The target is acylphosphatase, a small enzyme that hydrolyses acyl phosphates. The sequence used, which may be a single domain, is: MSAKALKIVLQGRVQQVGFRYFVYRLASEIGVAGSVMNRNDGSVYIEVEGDSHLVDVFVDHCRKGPPRSQVTDCQLSDAPMQGFVGFTIR

The binder is a nanobody of 123 residues, with this starting sequence: QVQLVESGGGMVQPGGSLRLSCAASGFTVSNSAMHWVRRAPGKGPEWVSTILGDGGAPYYADSVKGRFTISRDNAKNTLYLQMNSLKPEDTALYYCAKKSDGDYYGPYGLGYWGQGTQVTVSS

Computed backbone of the complex, before any changes:
Amino acid sequence: MSAKALKIVLQGRVQQVGFRYFVYRLASEIGVAGSVMNRNDGSVYIEVEGDSHLVDVFVDHCRKGPPRSQVTDCQLSDAPMQGFVGFTIR
Amino acid sequence: QVQLVESGGGMVQPGGSLRLSCAASGFTVSNSAMHWVRRAPGKGPEWVSTILGDGGAPYYADSVKGRFTISRDNAKNTLYLQMNSLKPEDTALYYCAKKSDGDYYGPYGLGYWGQGTQVTVSS
């Protein structure tokens, strides 16, 4: 299978550090589709879909985060393909 | 306008080495995710390696990890793939690629490709 979709929850120092823009830039650079948002519990929530290998690269890079972040937890779950067009910040 | 031109392919015996080059124009290689993809005879495209614009460590398919190295030379706007310990199953047409413009990403998300350079590994 060449495509997959994931839901990602990142916790730690991940809000107000430019994380959503970092994710948007990364997704746009790699060519994966989906969305990113801040949640009220302080986490960053991502939905991503695309080539299975590129999604894996995207996830691994999100774990590193932008320079002023500190990702302390990354929860992944499988998701159905939704047919996102591009990558957006919500 | 984006152009990608691959070179450096050829015929080599198993265990041999080749270095592929990808001359890029119309964009800056150092600011873009760049990929190597290959097509073996009678097969669809297979992702080989990715290097990101932020200078982080590259990523590799399991089938080539430890044998292939992706790199770039920012001054020459050129991407490279060093291939060592080549095997017959590495025989393929090798492309460098980058994401297409706009919002369409497709299953691979790669809309810009060169014409490819042939690598043939046979005894």

Numbering runs sequentially along each chain, without an antibody scheme. The target's site spans helical stretches around Glu29 and from His53 to Lys64, together with loops at Gly31 and Gly86. Each step applies one swap to the template, meaning the best design so far, and is judged against it. All structures and changes in binding are computed predictions, and none is measured.

The Tyr105Ser change in CDR3 is predicted to be neutral for binding. Tyrosine lies against target Gly31, Ala33 and Gly86, whereas serine only grazes Val85. The ring's packing appears dispensable, and the starting design remains the template.

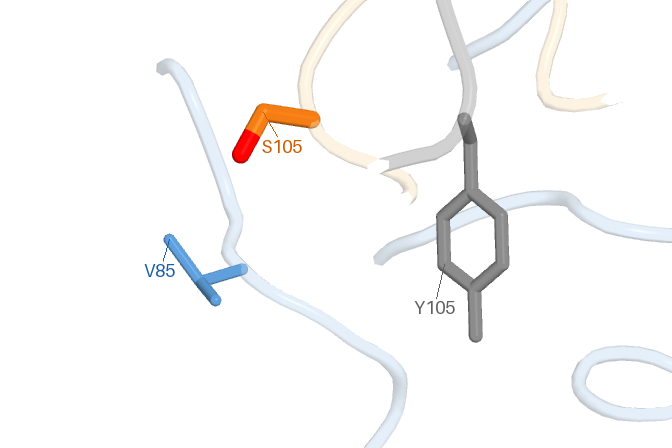
Tyr105Ser near target Val85, with the old side chain in gray, the new in orange and target residues in blue. Each close-up shows one of several predicted models, with close polar atoms joined by dashes; the text follows the consensus of the predictions, so the two can differ.

When Asp54Ser is put into CDR2, predicted affinity holds. Aspartate hydrogen-bonds to target His61, while serine bonds through its backbone to target Glu29. This and a new hydrogen bond from binder Tyr59 to target Asp60 may offset the loss. The swap is not kept.

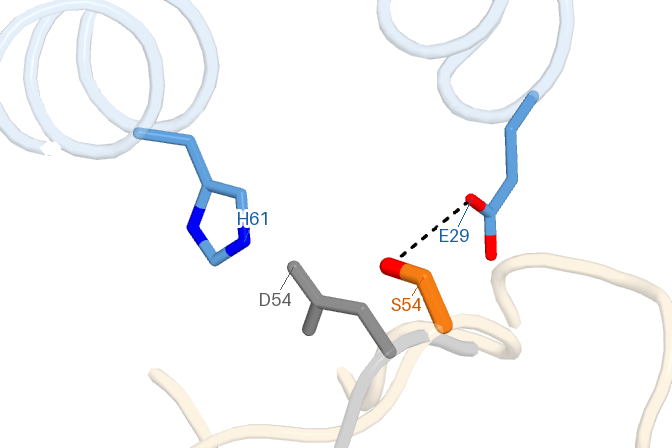
Asp54Ser with target Glu29 and His61.

Variant Gly53Ser behaves in the model as an improved binder and becomes the template. This CDR2 position retains its backbone hydrogen bond to target Glu29, and the new side chain bonds to that residue too. A small hydroxyl suits a nearby carboxylate, which probably explains the gain.

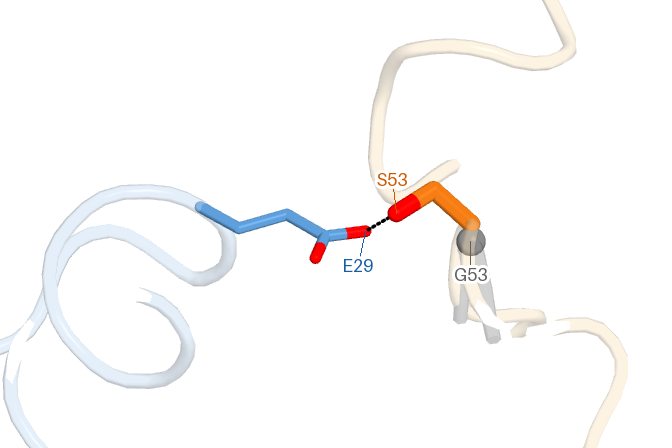
Gly53Ser with target Glu29.

The Lys99Tyr change in CDR3 hurts predicted binding and is discarded. Lysine rests on target Ser28, Ile30 and Gly31. Tyrosine loses Ser28, the pose shifts, and binder Tyr105 parts from target Ala33. A rigid ring may fit this surface less well than a flexible chain.

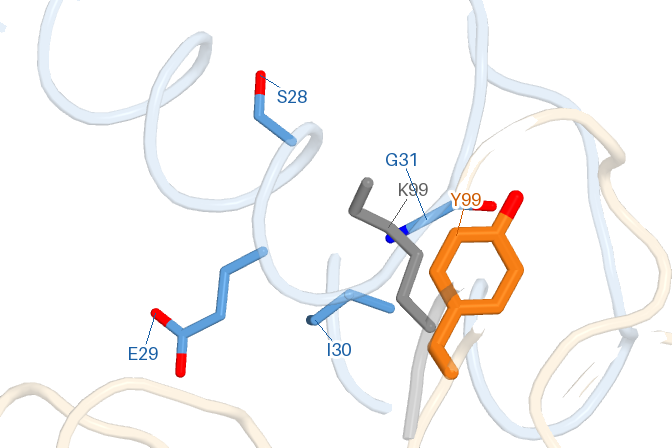
Lys99Tyr beside target Ser28, Glu29, Ile30 and Gly31.

With Tyr105Ile in the binder, computed affinity holds and the template stays. The ring's packing against target Gly31 and Ala33 disappears, and isoleucine finds no lasting partner, again suggesting that this side chain contributes little.

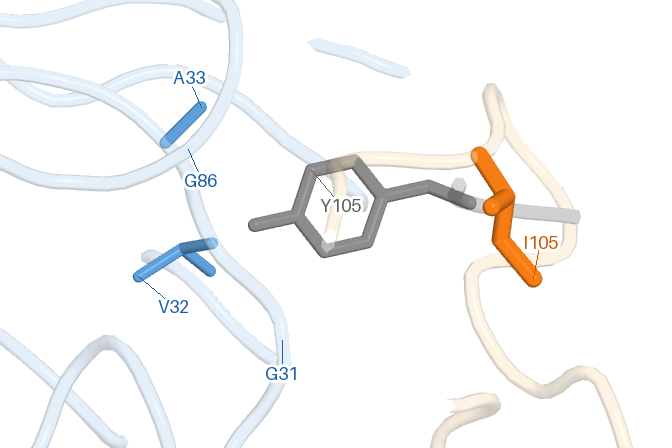
Tyr105Ile with target Gly31, Val32, Ala33 and Gly86.

Variant Asp103Asn is predicted to be equivalent to the template and is set aside. Acid and amide both lean on target Val85, so the negative charge at this CDR3 position seems unnecessary.

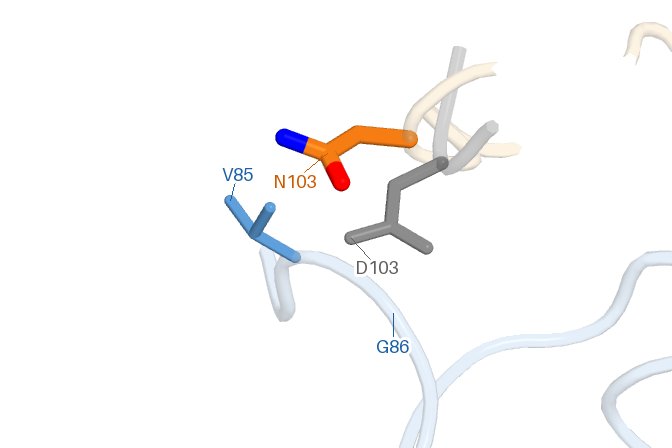
Asp103Asn beside target Val85 and Gly86.

The Tyr105Trp change is neutral for modelled binding and is not adopted. The larger ring keeps target Gly31 and exchanges target Ala33 for Ser28 and Gly86, but the added aromatic surface brings no evident benefit.

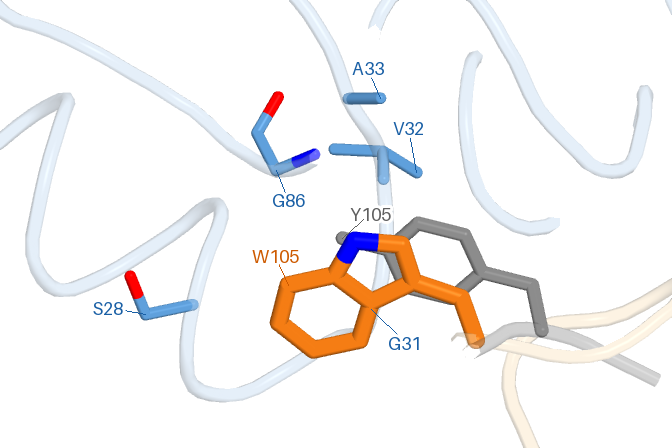
Tyr105Trp with target Ser28, Gly31, Val32, Ala33 and Gly86.

When Ala33Arg is put into CDR1, predicted affinity falls sharply, and the swap is rejected. Alanine sits against target Glu29 and hydrogen-bonds to it through the backbone. With arginine, the binder cannot be placed reliably. The likely cause is lack of room, even for a charge that would complement the glutamate.

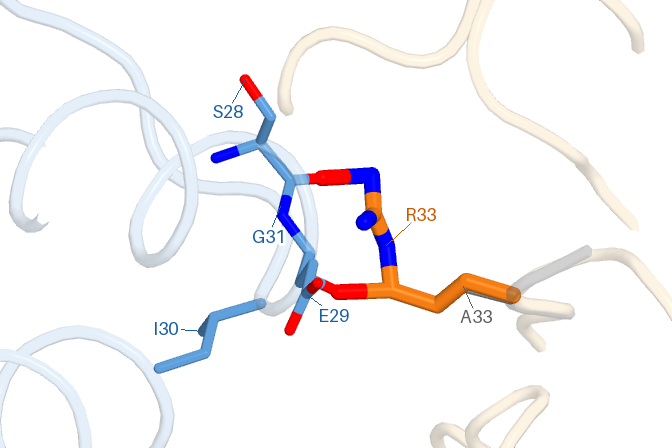
Ala33Arg with target Ser28, Glu29, Ile30 and Gly31.

Variant Tyr105Ser, now made on the Gly53Ser template, again behaves as an equivalent binder in the model and is not kept. Serine makes no persistent contact, but binder Tyr104 settles against target Gly31, Val32 and Ala33, possibly standing in for the missing ring.

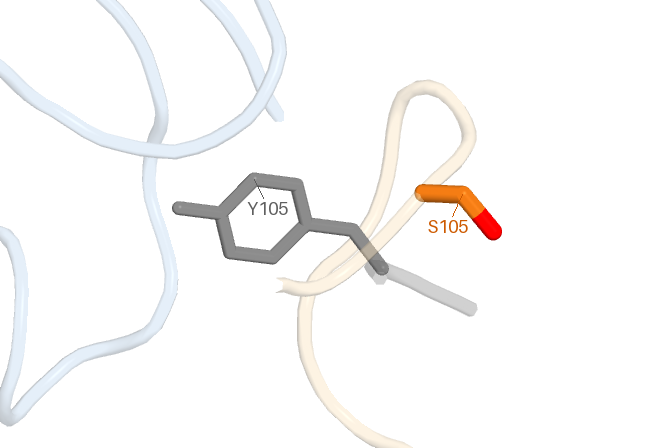
Tyr105Ser, with the old binder overlaid on the new pose.

The Ser32His change in CDR1 is predicted to be neutral, leaving the template as it is. Both residues merely brush target Glu29, which suggests a peripheral position with space for a larger side chain.

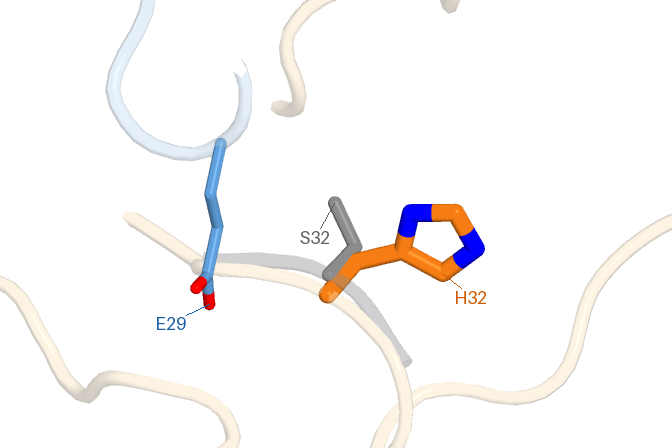
Ser32His near target Glu29.

Putting His35Gly into CDR1 makes predicted affinity fall steeply, and the swap is dropped. Histidine only skims target Ile30 and Leu54, yet without it no dependable pose emerges. Such light contact does not explain the loss; the side chain may instead support the nanobody's own binding surface.

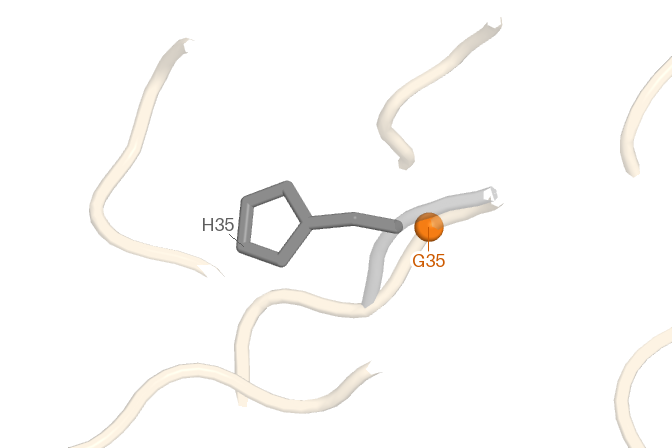
His35Gly, with the old binder overlaid on the new pose.

Variant Gly109His, in CDR3, is computed to match the template and is not retained. Glycine lightly touches target Ile30 and Gly31, and histidine only Gly31. Elsewhere, binder His35 meets target Leu54, while binder Tyr59 and Tyr105 hydrogen-bond to target Asp60 and the Val32 backbone, respectively. Binder Tyr108 loses target Met1, and the rearrangement yields no net advantage.

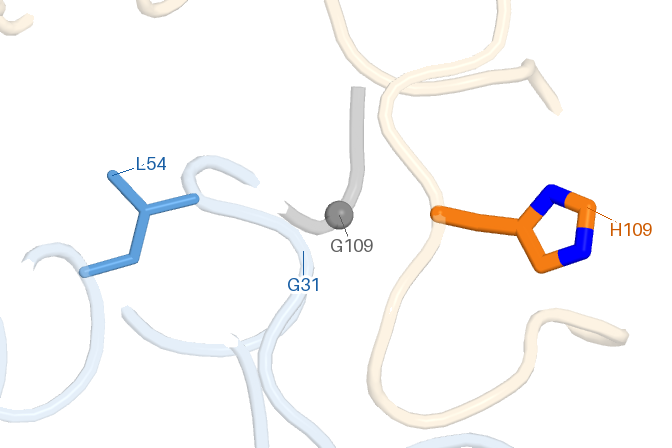
Gly109His with target Gly31 and Leu54.

The His35Trp change severely hurts predicted binding and is rejected. Histidine's faint contact with target Ile30 and Leu54 gives way to a complex with no trustworthy arrangement. Since both removing and enlarging the side chain are so costly, the position probably depends on histidine's particular size or polarity.

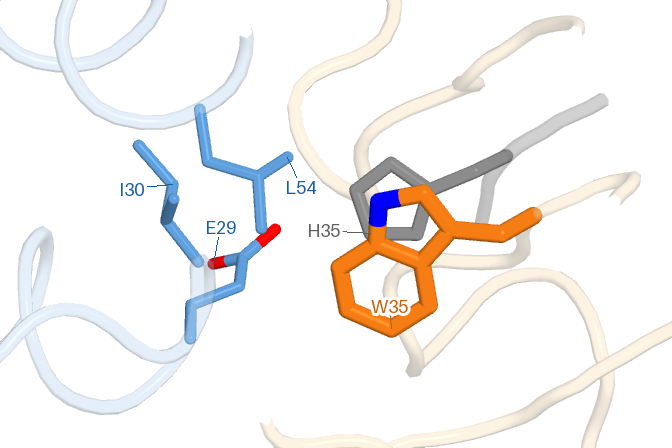
His35Trp with target Glu29, Ile30 and Leu54.

When Asp54Arg enters the binder, expected affinity falls, so the template stands. The hydrogen bond to target His61 is lost, and arginine lies close to target Arg25, where like charges plausibly repel. New packing of binder His35 against target Leu54 does not compensate.

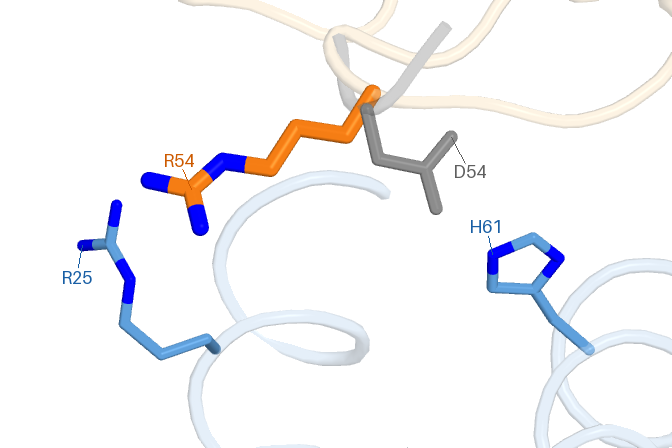
Asp54Arg with target Arg25 and His61.

Variant Asp103Glu is modelled as an equivalent binder and is passed over. The longer acid loosens its contact with target Val85. Binder Pro107 gains packing against target Gly50 and Met81 while binder Tyr108 leaves target Met1, changes that may cancel or simply matter little.

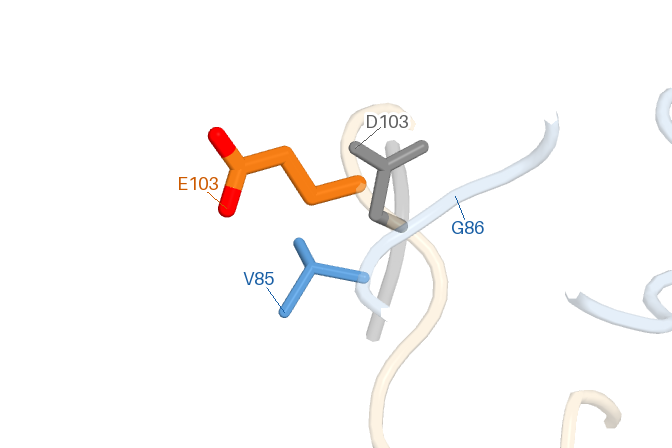
Asp103Glu beside target Val85 and Gly86.

The Asp54Leu change hurts computed binding and is discarded. Leucine lies against target Arg25, Leu26 and Glu29 but cannot hydrogen-bond to His61. Serine lost that bond without penalty on the earlier template, so a preference for small polar residues best fits all the swaps here.

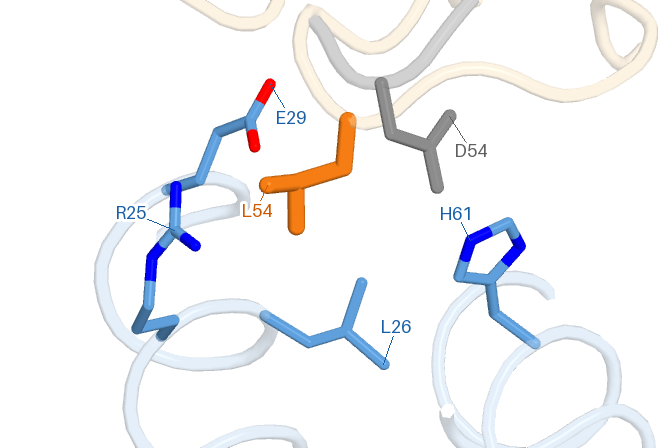
Asp54Leu with target Arg25, Leu26, Glu29 and His61.

When Gly109Pro is put into CDR3, predicted affinity rises, and Gly53Ser+Gly109Pro becomes the template. Where glycine hardly reaches the target, proline nestles against its Gly31 and Leu54, although binder Tyr108 loses target Met1. The compact nonpolar ring probably suits the leucine and may also stiffen the loop in a way histidine cannot.

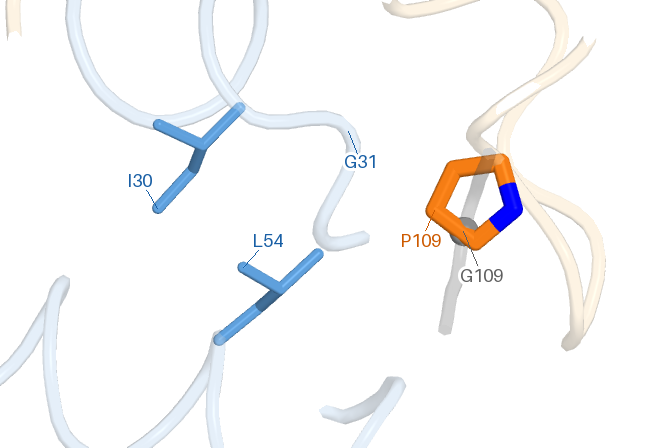
Gly109Pro with target Ile30, Gly31 and Leu54.

Variant Lys99Ser behaves in the model as a compromised binder and is not kept. In this template, lysine hydrogen-bonds to the target's Ser28 backbone and lies along Ser28 and Gly31. Serine bonds to the backbone of Ser28 and Glu29, and binder Tyr59 gains a bond to target Asp60, but lysine's packing is gone. Taken with the tyrosine result, this suggests that a long, flexible chain or its charge matters.

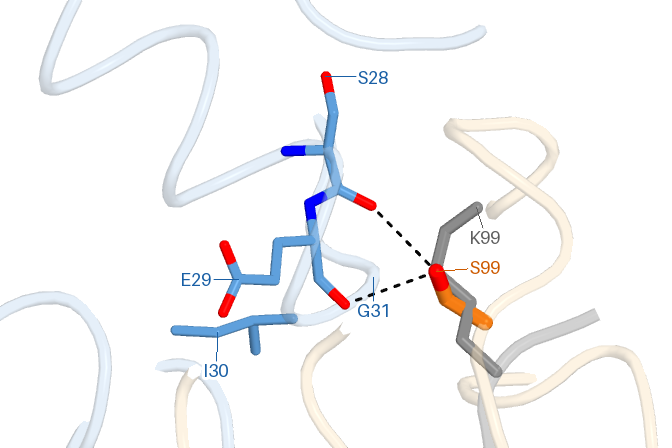
Lys99Ser beside target Ser28, Glu29, Ile30 and Gly31.

The Pro107Ala change in CDR3 helps predicted binding and is carried forward. Both residues make only glancing contact with target Asp51, so local contacts do not explain the gain. Binder Tyr108 does recover its packing against target Met1, perhaps because alanine lets the loop relax.

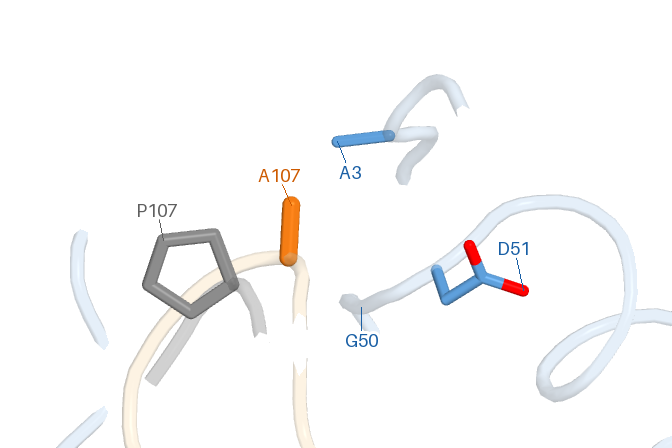
Pro107Ala with target Ala3, Gly50 and Asp51.

The best design overall is Gly53Ser+Gly109Pro+Pro107Ala, which is predicted to bind far better than the starting nanobody and has a confidently modelled interface. Its sequence is: QVQLVESGGGMVQPGGSLRLSCAASGFTVSNSAMHWVRRAPGKGPEWVSTILSDGGAPYYADSVKGRFTISRDNAKNTLYLQMNSLKPEDTALYYCAKKSDGDYYGAYPLGYWGQGTQVTVSS

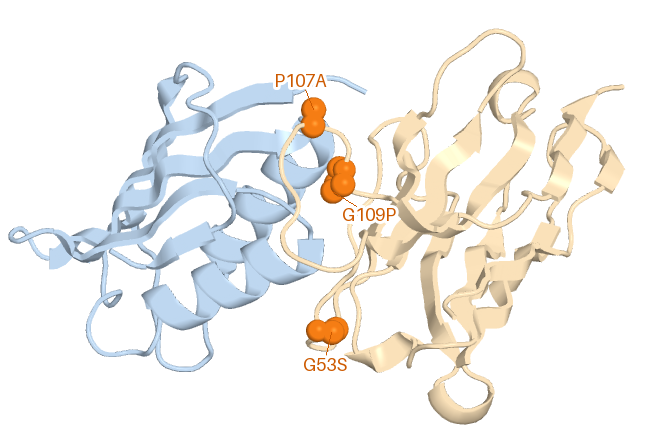
The whole final complex, with the target in pale blue, the binder in pale orange and the side chains of Gly53Ser+Gly109Pro+Pro107Ala as orange spheres.

The predictions favor a binder that engages both helical stretches of this target. At target Glu29, they prefer small residues: alanine at binder position 33 for close approach, and serine at 53 for hydrogen bonding. Binder position 54, next to target His61 and Arg25, is best kept small and polar. Binder Trp47, Thr50, Leu52 and Tyr59 cover the helix from target His53 to Lys64, although no swap tests their contribution.

In CDR3, the predictions favor lysine at 99 lying beside target Gly31, proline at 109 against target Gly31 and Leu54, and, with that proline present, alanine at 107. Binder positions 32, 103 and 105 accept every swap tried without predicted benefit. The changes to avoid most are arginine at 33 and replacement of His35 by glycine or tryptophan, followed by arginine or leucine at 54 and tyrosine or serine at 99.